# Substitutions in a minibinder against a DUF86 domain-containing protein

The target is a DUF86 domain-containing protein from Betaproteobacteria.

Target sequence: MSNAKRCMHERPPILYLQDILEAGEAIQCYVADIDFDTFRSERLRQSAVIREFEIIGEAAGKLPQSLTSQFPDIAWREIKDFRNLLIHAYFGVDLLIVWNTIHDELPALLNAVRALLGKNDSREGSQN

Starting binder sequence: MSPDERRNIIRQIAFFVRMRRRREGLNETEVRELAREIVRERGDLPDDVIDEIVDAVDERLNR

Backbone model:
Amino acid sequence: MSNAKRCMHERPPILYLQDILEAGEAIQCYVADIDFDTFRSERLRQSAVIREFEIIGEAAGKLPQSLTSQFPDIAWREIKDFRNLLIHAYFGVDLLIVWNTIHDELPALLNAVRALLGKNDSREGSQN
Amino acid sequence: MSPDERRNIIRQIAFFVRMRRRREGLNETEVRELAREIVRERGDLPDDVIDEIVDAVDERLNR
């Protein structure tokens, strides 16, 4: 009778990779040319960054192991867990951890995502 | 600092340190020094609280 449930819930992995890249680049834009003291004082900017990390964590958690295993030095499980940390930070998100993640870890994640997008985006060339 | 706040801080520091340890191959001493630097960046914590948090992060990373 009904047999399409699993297929309807699963997006192509390339769309999750694009979500990560767009959100990560947005974070980099939001903190461009500011220091931590400025970031700590601006709730609107903090909320925007935290929202983008939630998108990143959710999308990273949906990536198949066939993709994530290609970059084993990227902490894919911790990236997913960071979303859970932010969601459950009822007693306060540690803004310094967010800041350090933006500057020390986010670039490596985005480089891996760009590499995966390059490999998975070969369809454009083959369709012509 | 409440026990819930301390637990939240330890979890978030462990998250960051685990990412860095994987990427750079940090040994136990380097892990503890990184955790200590991160705790100190928060500012205004007594040294005994810093030591307790570093110990807890180290324990969390090991099991």

All structures and changes in binding described here are computed predictions, and none has been checked by measurement.

## Aspartate 4 to glutamate, arginine 22 to alanine, glutamate 41 to glutamine

This mutant is predicted to bind about as well as the starting design, which is retained. On the binder's first helix, Glu4 loses a marginal contact with target Phe91, and Ala22 hardly reaches target Asp73 and Ala75, against which the arginine rested. On the second helix, Gln41 preserves the packing against target Leu96 and the hydrogen bond to Asn100, suggesting that neither needs a charged partner.

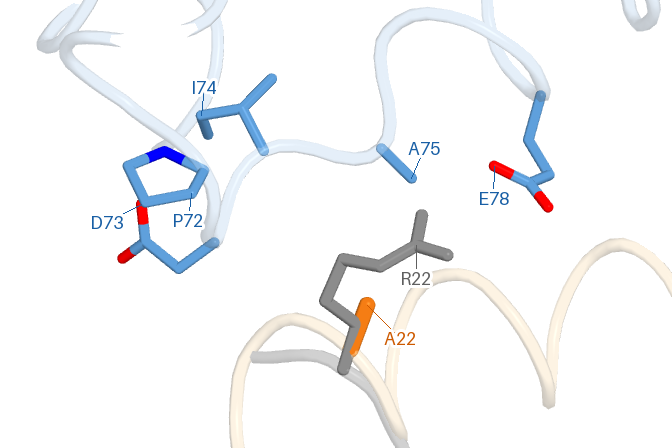
Arginine 22 to alanine near target Asp73 and Ala75, with the old side chain gray, the new one orange and target residues blue. Dashes in these pictures mark polar contacts in a single prediction; the text counts only contacts that most of the models share.

## Arginine 42 to isoleucine

Isoleucine at this second-helix position is predicted to destabilize the complex severely and is discarded. Binder Arg42 forms a salt bridge with target Asp94, which a hydrocarbon side chain cannot replace. The mutant has no reliably modelled placement on the target, so attributing the loss to that bridge is an inference.

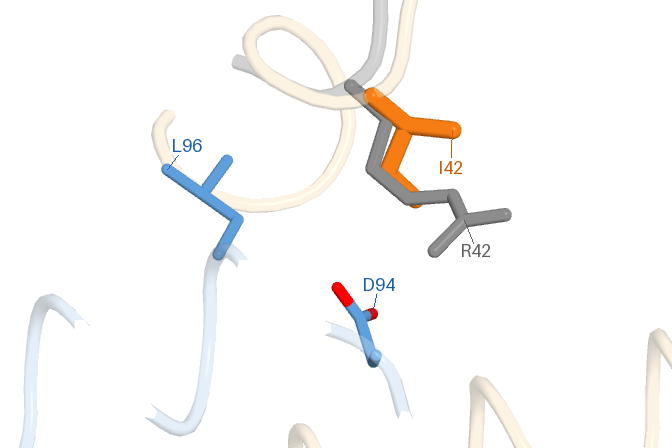
Arginine 42 to isoleucine, overlaid on the earlier design's pose beside target Asp94 and Leu96.

## Arginine 23 to glutamate

Reversing this charge on the first helix is predicted to weaken binding greatly, so the binder keeps Arg23. The arginine donates a hydrogen bond to the backbone of target Asp104 and pairs with the carboxylate of Glu105. Glutamate would probably be repelled by these acidic residues, although the mutant's position is too uncertain to show it.

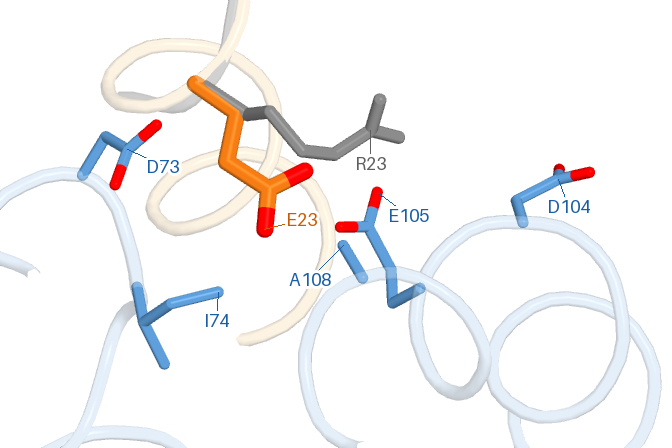
Arginine 23 to glutamate, superimposed on the earlier pose near target Asp104 and Glu105.

## Phenylalanine 16 to tyrosine, isoleucine 38 to valine

Together these substitutions are predicted to stabilize the complex, and the mutant becomes the best design so far. On the first helix, Phe16 lies against target Ile97, Asn100, Thr101, Asp104 and Glu105. Tyr16 keeps much of this packing and adds a hydrogen bond to Asp104, as suits a hydroxyl-bearing ring on a partly polar surface.

Binder Val38, on the second helix, only grazes the target, while binder Arg18 and Arg20 lose salt bridges to target Glu78 and Glu105. The new hydrogen bond is a plausible source of the gain, but the two substitutions are not separated.

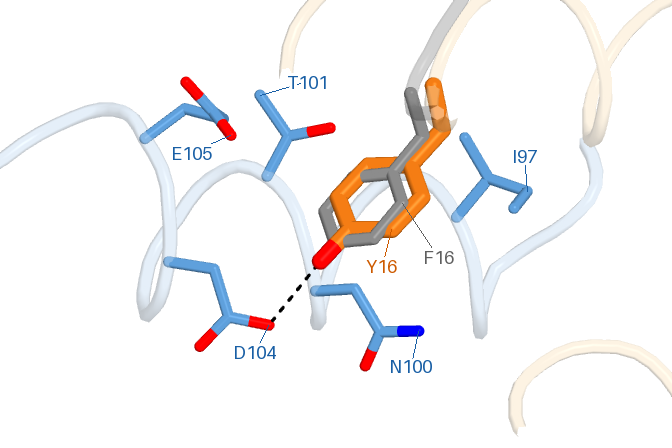
Phenylalanine 16 to tyrosine among target Ile97, Asn100 and Asp104.

## Arginine 42 to glutamine

Relative to the best design so far, glutamine here is predicted to weaken binding sharply and is rejected. Binder Arg42 now lies against target Leu96 as well as pairing with Asp94. The mutant cannot be placed with confidence, but its outcome suggests that polarity alone does not replace those interactions.

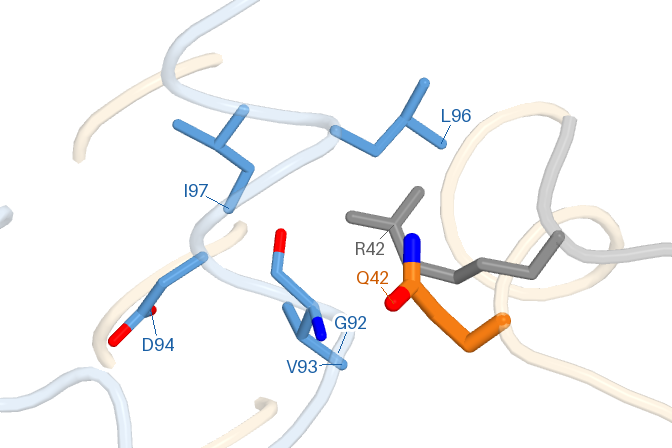
Arginine 42 to glutamine near target Asp94, Leu96 and Ile97.

## Phenylalanine 15 to isoleucine

This first-helix substitution is predicted to strengthen binding and is carried forward. Binder Ile15 retains the ring's contacts with target Asp81, Phe82 and Leu85 but gives up Glu78, while binder Ile13 comes to rest against target Ile97. A smaller hydrophobic side chain may let the helix settle more comfortably.

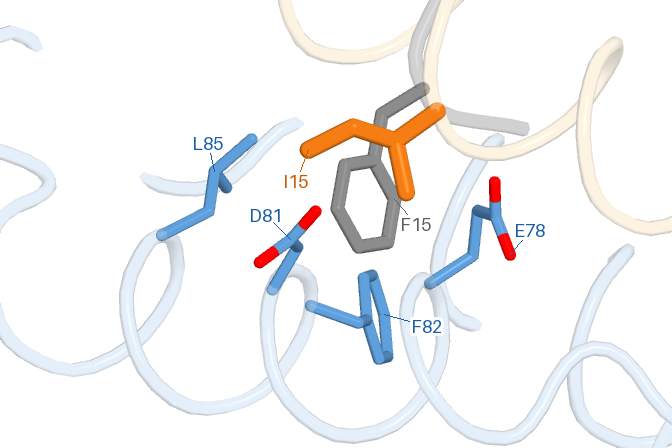
Phenylalanine 15 to isoleucine beside target Glu78, Asp81, Phe82 and Leu85.

## Isoleucine 13 to valine, tyrosine 16 to phenylalanine, arginine 42 to histidine

The combination is predicted to destabilize the complex and is set aside. On the first helix, Val13 scarcely reaches target Ile97, and Phe16 keeps its packing but lacks the hydrogen bond to target Asp104. Binder His42 exchanges the salt bridge with target Asp94 for a hydrogen bond and close packing. Any of these changes could contribute, though the missing hydroxyl fits the earlier gain with Tyr16.

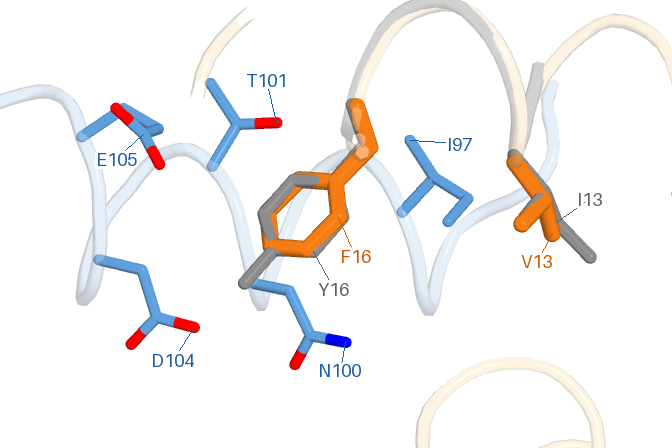
Tyrosine 16 to phenylalanine and isoleucine 13 to valine, with target Ile97, Asn100 and Asp104.

## Glutamine 12 to tryptophan

Tryptophan at this first-helix site is predicted to stabilize the complex, giving a new best design so far. Binder Gln12 touches target Leu85, Val93, Asp94 and Ile97 and hydrogen-bonds to the loop backbone at Gly92 and Asp94. Trp12 forfeits those bonds but keeps the packing and extends it to target Phe82 and Leu86.

Covering this hydrophobic patch with a broad indole ring apparently outweighs the lost bonds. The gain also survives the loss of packing by binder Ile13 and Arg42.

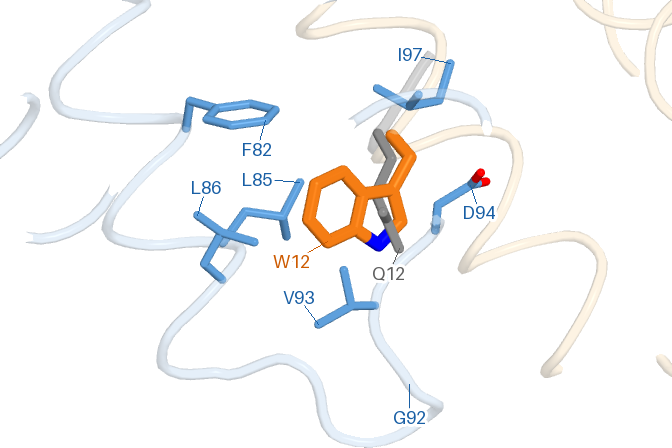
Glutamine 12 to tryptophan among target Phe82, Leu85, Leu86, Val93 and Ile97.

## Glutamate 41 to glutamine, arginine 42 to histidine, leucine 61 to valine

As a group, these substitutions are predicted to strengthen binding, and all three are kept. Binder Gln41 holds the hydrogen bond to target Asn100 and adds contact with Leu96. In place of the salt bridge, binder His42 hydrogen-bonds to target Asp94 and nestles against Asp94, Leu96 and Ile97. Position 61, on the third helix, makes no lasting contact before or after.

Closer packing by the second helix may explain the gain. However, Gln41 and His42 have appeared in an unchanged and a poorer mutant, respectively, so neither can be credited alone.

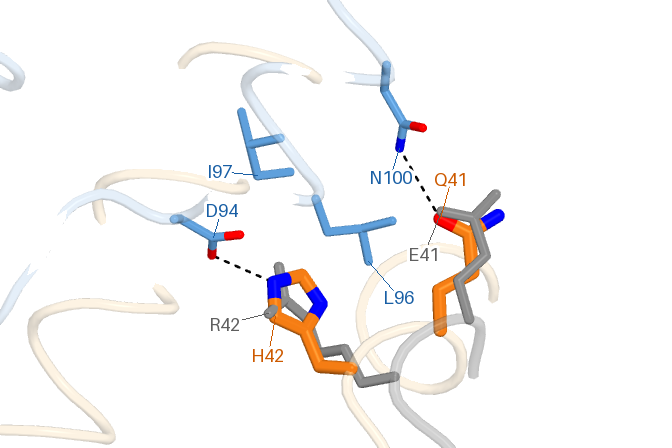
Arginine 42 to histidine and glutamate 41 to glutamine, facing target Asp94, Leu96, Ile97 and Asn100.

## Arginine 20 to glutamine

Predicted binding is essentially unchanged by this first-helix substitution, and Arg20 stays. The arginine leans against target Glu105, whereas glutamine forms hydrogen bonds with it, one involving backbone. Binder Arg23 meanwhile loses its packing against the same residue. A positive charge at position 20 appears dispensable in this setting.

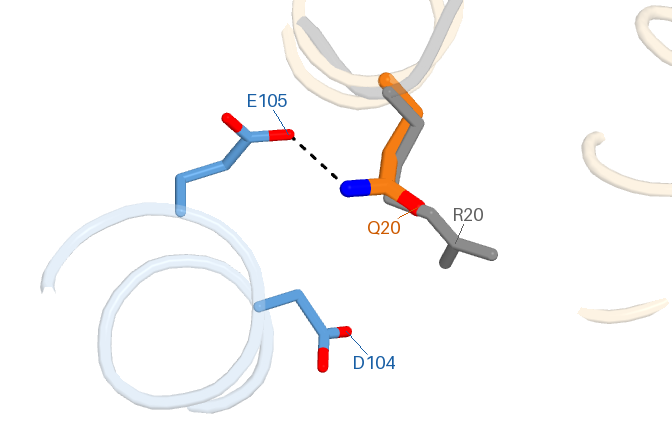
Arginine 20 to glutamine beside target Asp104 and Glu105.

## Aspartate 4 to glutamate, arginine 20 to lysine

These charge-preserving substitutions are predicted to leave the complex about as stable, and neither is adopted. Binder Glu4 touches target Phe91 as Asp4 does, while binder Lys20 only brushes target Asp104 and Glu105. The arginine's packing against Glu105 therefore seems to contribute little.

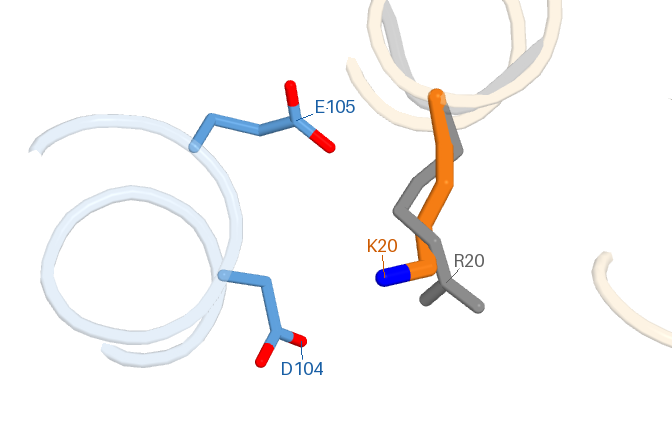
Arginine 20 to lysine near target Asp104 and Glu105.

## Aspartate 4 to tryptophan

Tryptophan near the start of the first helix makes no appreciable difference to predicted binding, so Asp4 remains. Both side chains rest against Phe91 in a target loop. Unlike the tryptophan at binder position 12, this one finds no additional partners, which may be why its size brings no benefit.

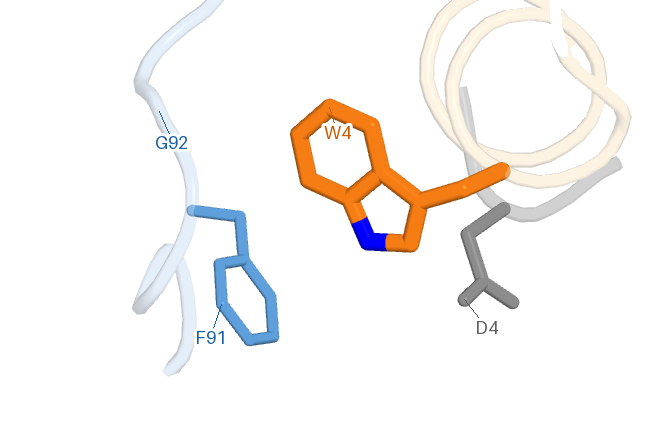
Aspartate 4 to tryptophan beside target Phe91 and Gly92.

## Aspartate 4 to phenylalanine, arginine 18 to methionine, arginine 20 to threonine

This set of first-helix substitutions is predicted to weaken binding and is dropped. Binder Phe4 and Met18 maintain the contacts with target Phe91 and Glu78, respectively, and binder Thr20 hydrogen-bonds to target Glu105. Elsewhere, binder Asn8 loses its hydrogen bond to the backbone of target Gly92, and binder Met19 parts from Glu78. These indirect losses may matter, as may removing two positive charges opposite an acidic surface.

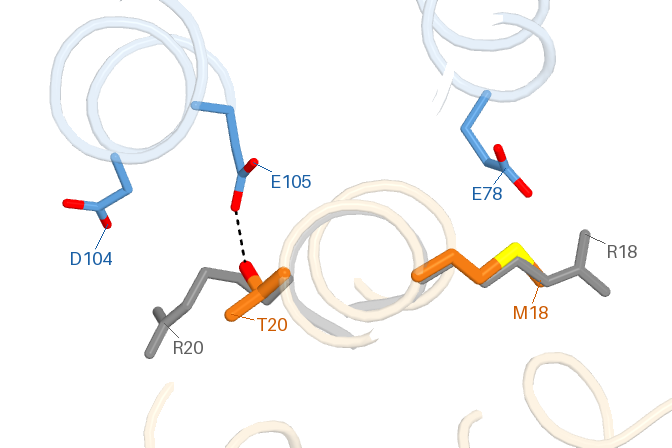
Arginine 20 to threonine and arginine 18 to methionine, with target Glu78, Asp104 and Glu105.

## Asparagine 8 to phenylalanine, arginine 22 to asparagine

The pair is predicted to destabilize the complex greatly and is not retained. On the first helix, Asn8 touches target Phe91 and hydrogen-bonds to the backbone of Gly92. Phe8 cannot make that bond and instead lies against target Gly92 and Val93. Binder Asn22 trades packing against target Asp73 and Ala75 for hydrogen bonds to the backbone of Pro72 and Asp73, while binder Met19 and Arg23 each lose some packing.

Since position 22 tolerated alanine in an earlier combination, suspicion falls on Phe8, but a harmful effect of Asn22 cannot be excluded.

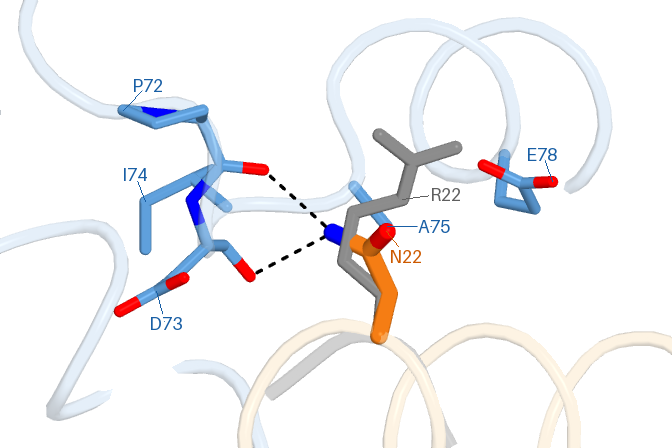
Arginine 22 to asparagine near target Pro72, Asp73 and Ala75.

## Arginine 11 to glutamine, arginine 22 to isoleucine

Little change in binding is predicted for this mutant, and the best design so far stands. On the first helix, Gln11 still meets target Leu85, and Ile22 still meets target Asp73 and Ala75. Neither arginine forms a salt bridge here, which may explain why neutral side chains serve equally well.

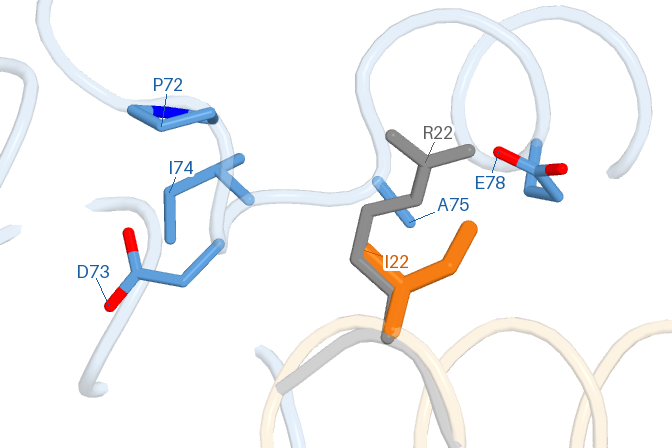
Arginine 22 to isoleucine beside target Asp73 and Ala75.

## Tryptophan 12 to glutamine

Restoring the original residue is predicted to weaken binding, so the binder keeps Trp12. Glutamine recovers its hydrogen bonds to the backbone of target Gly92 and Asp94 but no longer reaches Phe82 and Leu86. Renewed packing by binder Ile13 and Tyr16 does not make up the difference. The reversal supports the inference that hydrophobic coverage is worth more here than those hydrogen bonds.

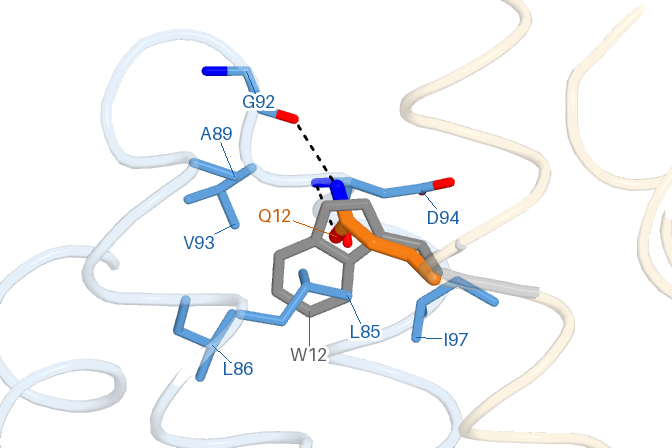
Tryptophan 12 to glutamine among target Leu85, Leu86, Gly92 and Asp94.

## Tryptophan 12 to valine, methionine 19 to proline, histidine 42 to leucine

These substitutions are predicted to destabilize the complex severely, and none is kept. No dependable arrangement emerges for the mutant, so any explanation rests on the old contacts. Valine is probably too short to span the patch under binder Trp12, and leucine cannot reproduce the hydrogen bond from binder His42 to target Asp94. Proline may distort the first helix, besides removing a methionine that touches target Ala75, Glu78, Phe82, Thr101 and Glu105.

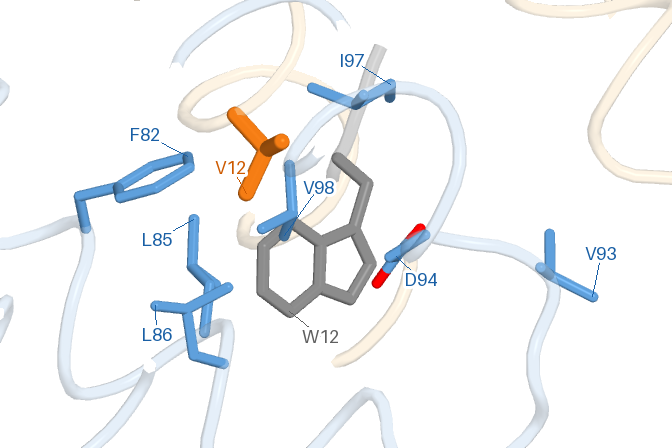
Tryptophan 12 to valine near target Phe82, Leu85, Leu86 and Ile97.

## Isoleucine 15 to alanine, arginine 23 to serine

Shortening both side chains is predicted to leave binding much the same, and the mutant is not adopted. Binder Ala15 retains only a glancing contact with target Leu85. Binder Ser23 hydrogen-bonds to target Glu105 but lacks the salt bridge and the bond to the Asp104 backbone, while binder Arg20 gains a backbone hydrogen bond with Glu105.

The contacts do not fully explain this tolerance. It does suggest that the earlier penalty for glutamate at position 23 owes more to the added negative charge than to the missing arginine.

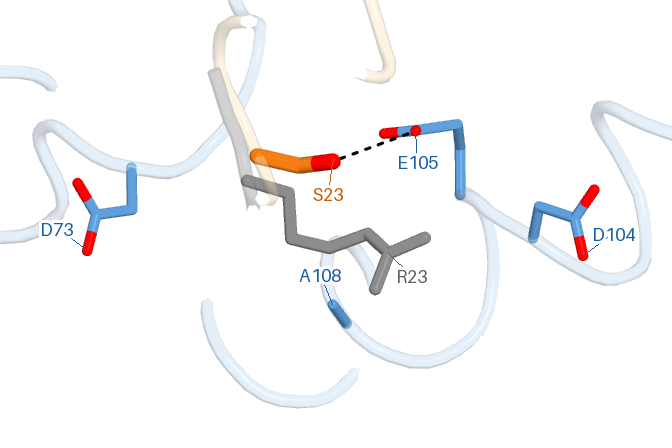
Arginine 23 to serine beside target Asp104 and Glu105.

## The resulting design and what the target favors

The best design overall is predicted to bind far more strongly than the start, with a confidently modelled interface. It carries glutamine 12 to tryptophan, phenylalanine 15 to isoleucine, phenylalanine 16 to tyrosine, isoleucine 38 to valine, glutamate 41 to glutamine, arginine 42 to histidine and leucine 61 to valine.

Final binder sequence: MSPDERRNIIRWIAIYVRMRRRREGLNETEVRELAREVVRQHGDLPDDVIDEIVDAVDERVNR

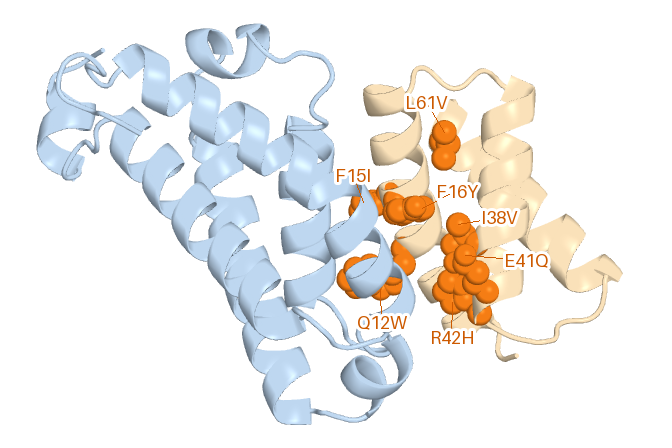
The whole final complex, with the target pale blue, the binder pale orange and side chains that differ from the start as orange spheres.

The predictions favor a binder whose first helix covers the target's hydrophobic patch of Phe82, Leu85, Leu86, Val93 and Ile97. The clearest preference is for tryptophan over glutamine at binder position 12. Position 15 favors isoleucine over phenylalanine and tolerates alanine in one combination. Tyr16 appears to suit the patch's polar edge at target Asp104, and binder Met19 packs broadly, although neither is tested alone.

Around this core, the favored designs supply hydrogen-bond donors: binder Asn8 for the backbone of target Gly92, Gln41 for target Asn100, and arginine or serine at position 23 for target Glu105. Position 42 favors arginine or histidine, both able to engage target Asp94 while lying against Leu96. Binder positions 4, 11, 20 and 22 accept some variation without predicted gain.

The predictions disfavor isoleucine or glutamine at binder position 42 and glutamate at position 23. On the less direct evidence of combined substitutions, they also argue against a bulky nonpolar residue at position 8, proline within the first helix, and removing Arg18 and Arg20 together opposite the target's acidic residues.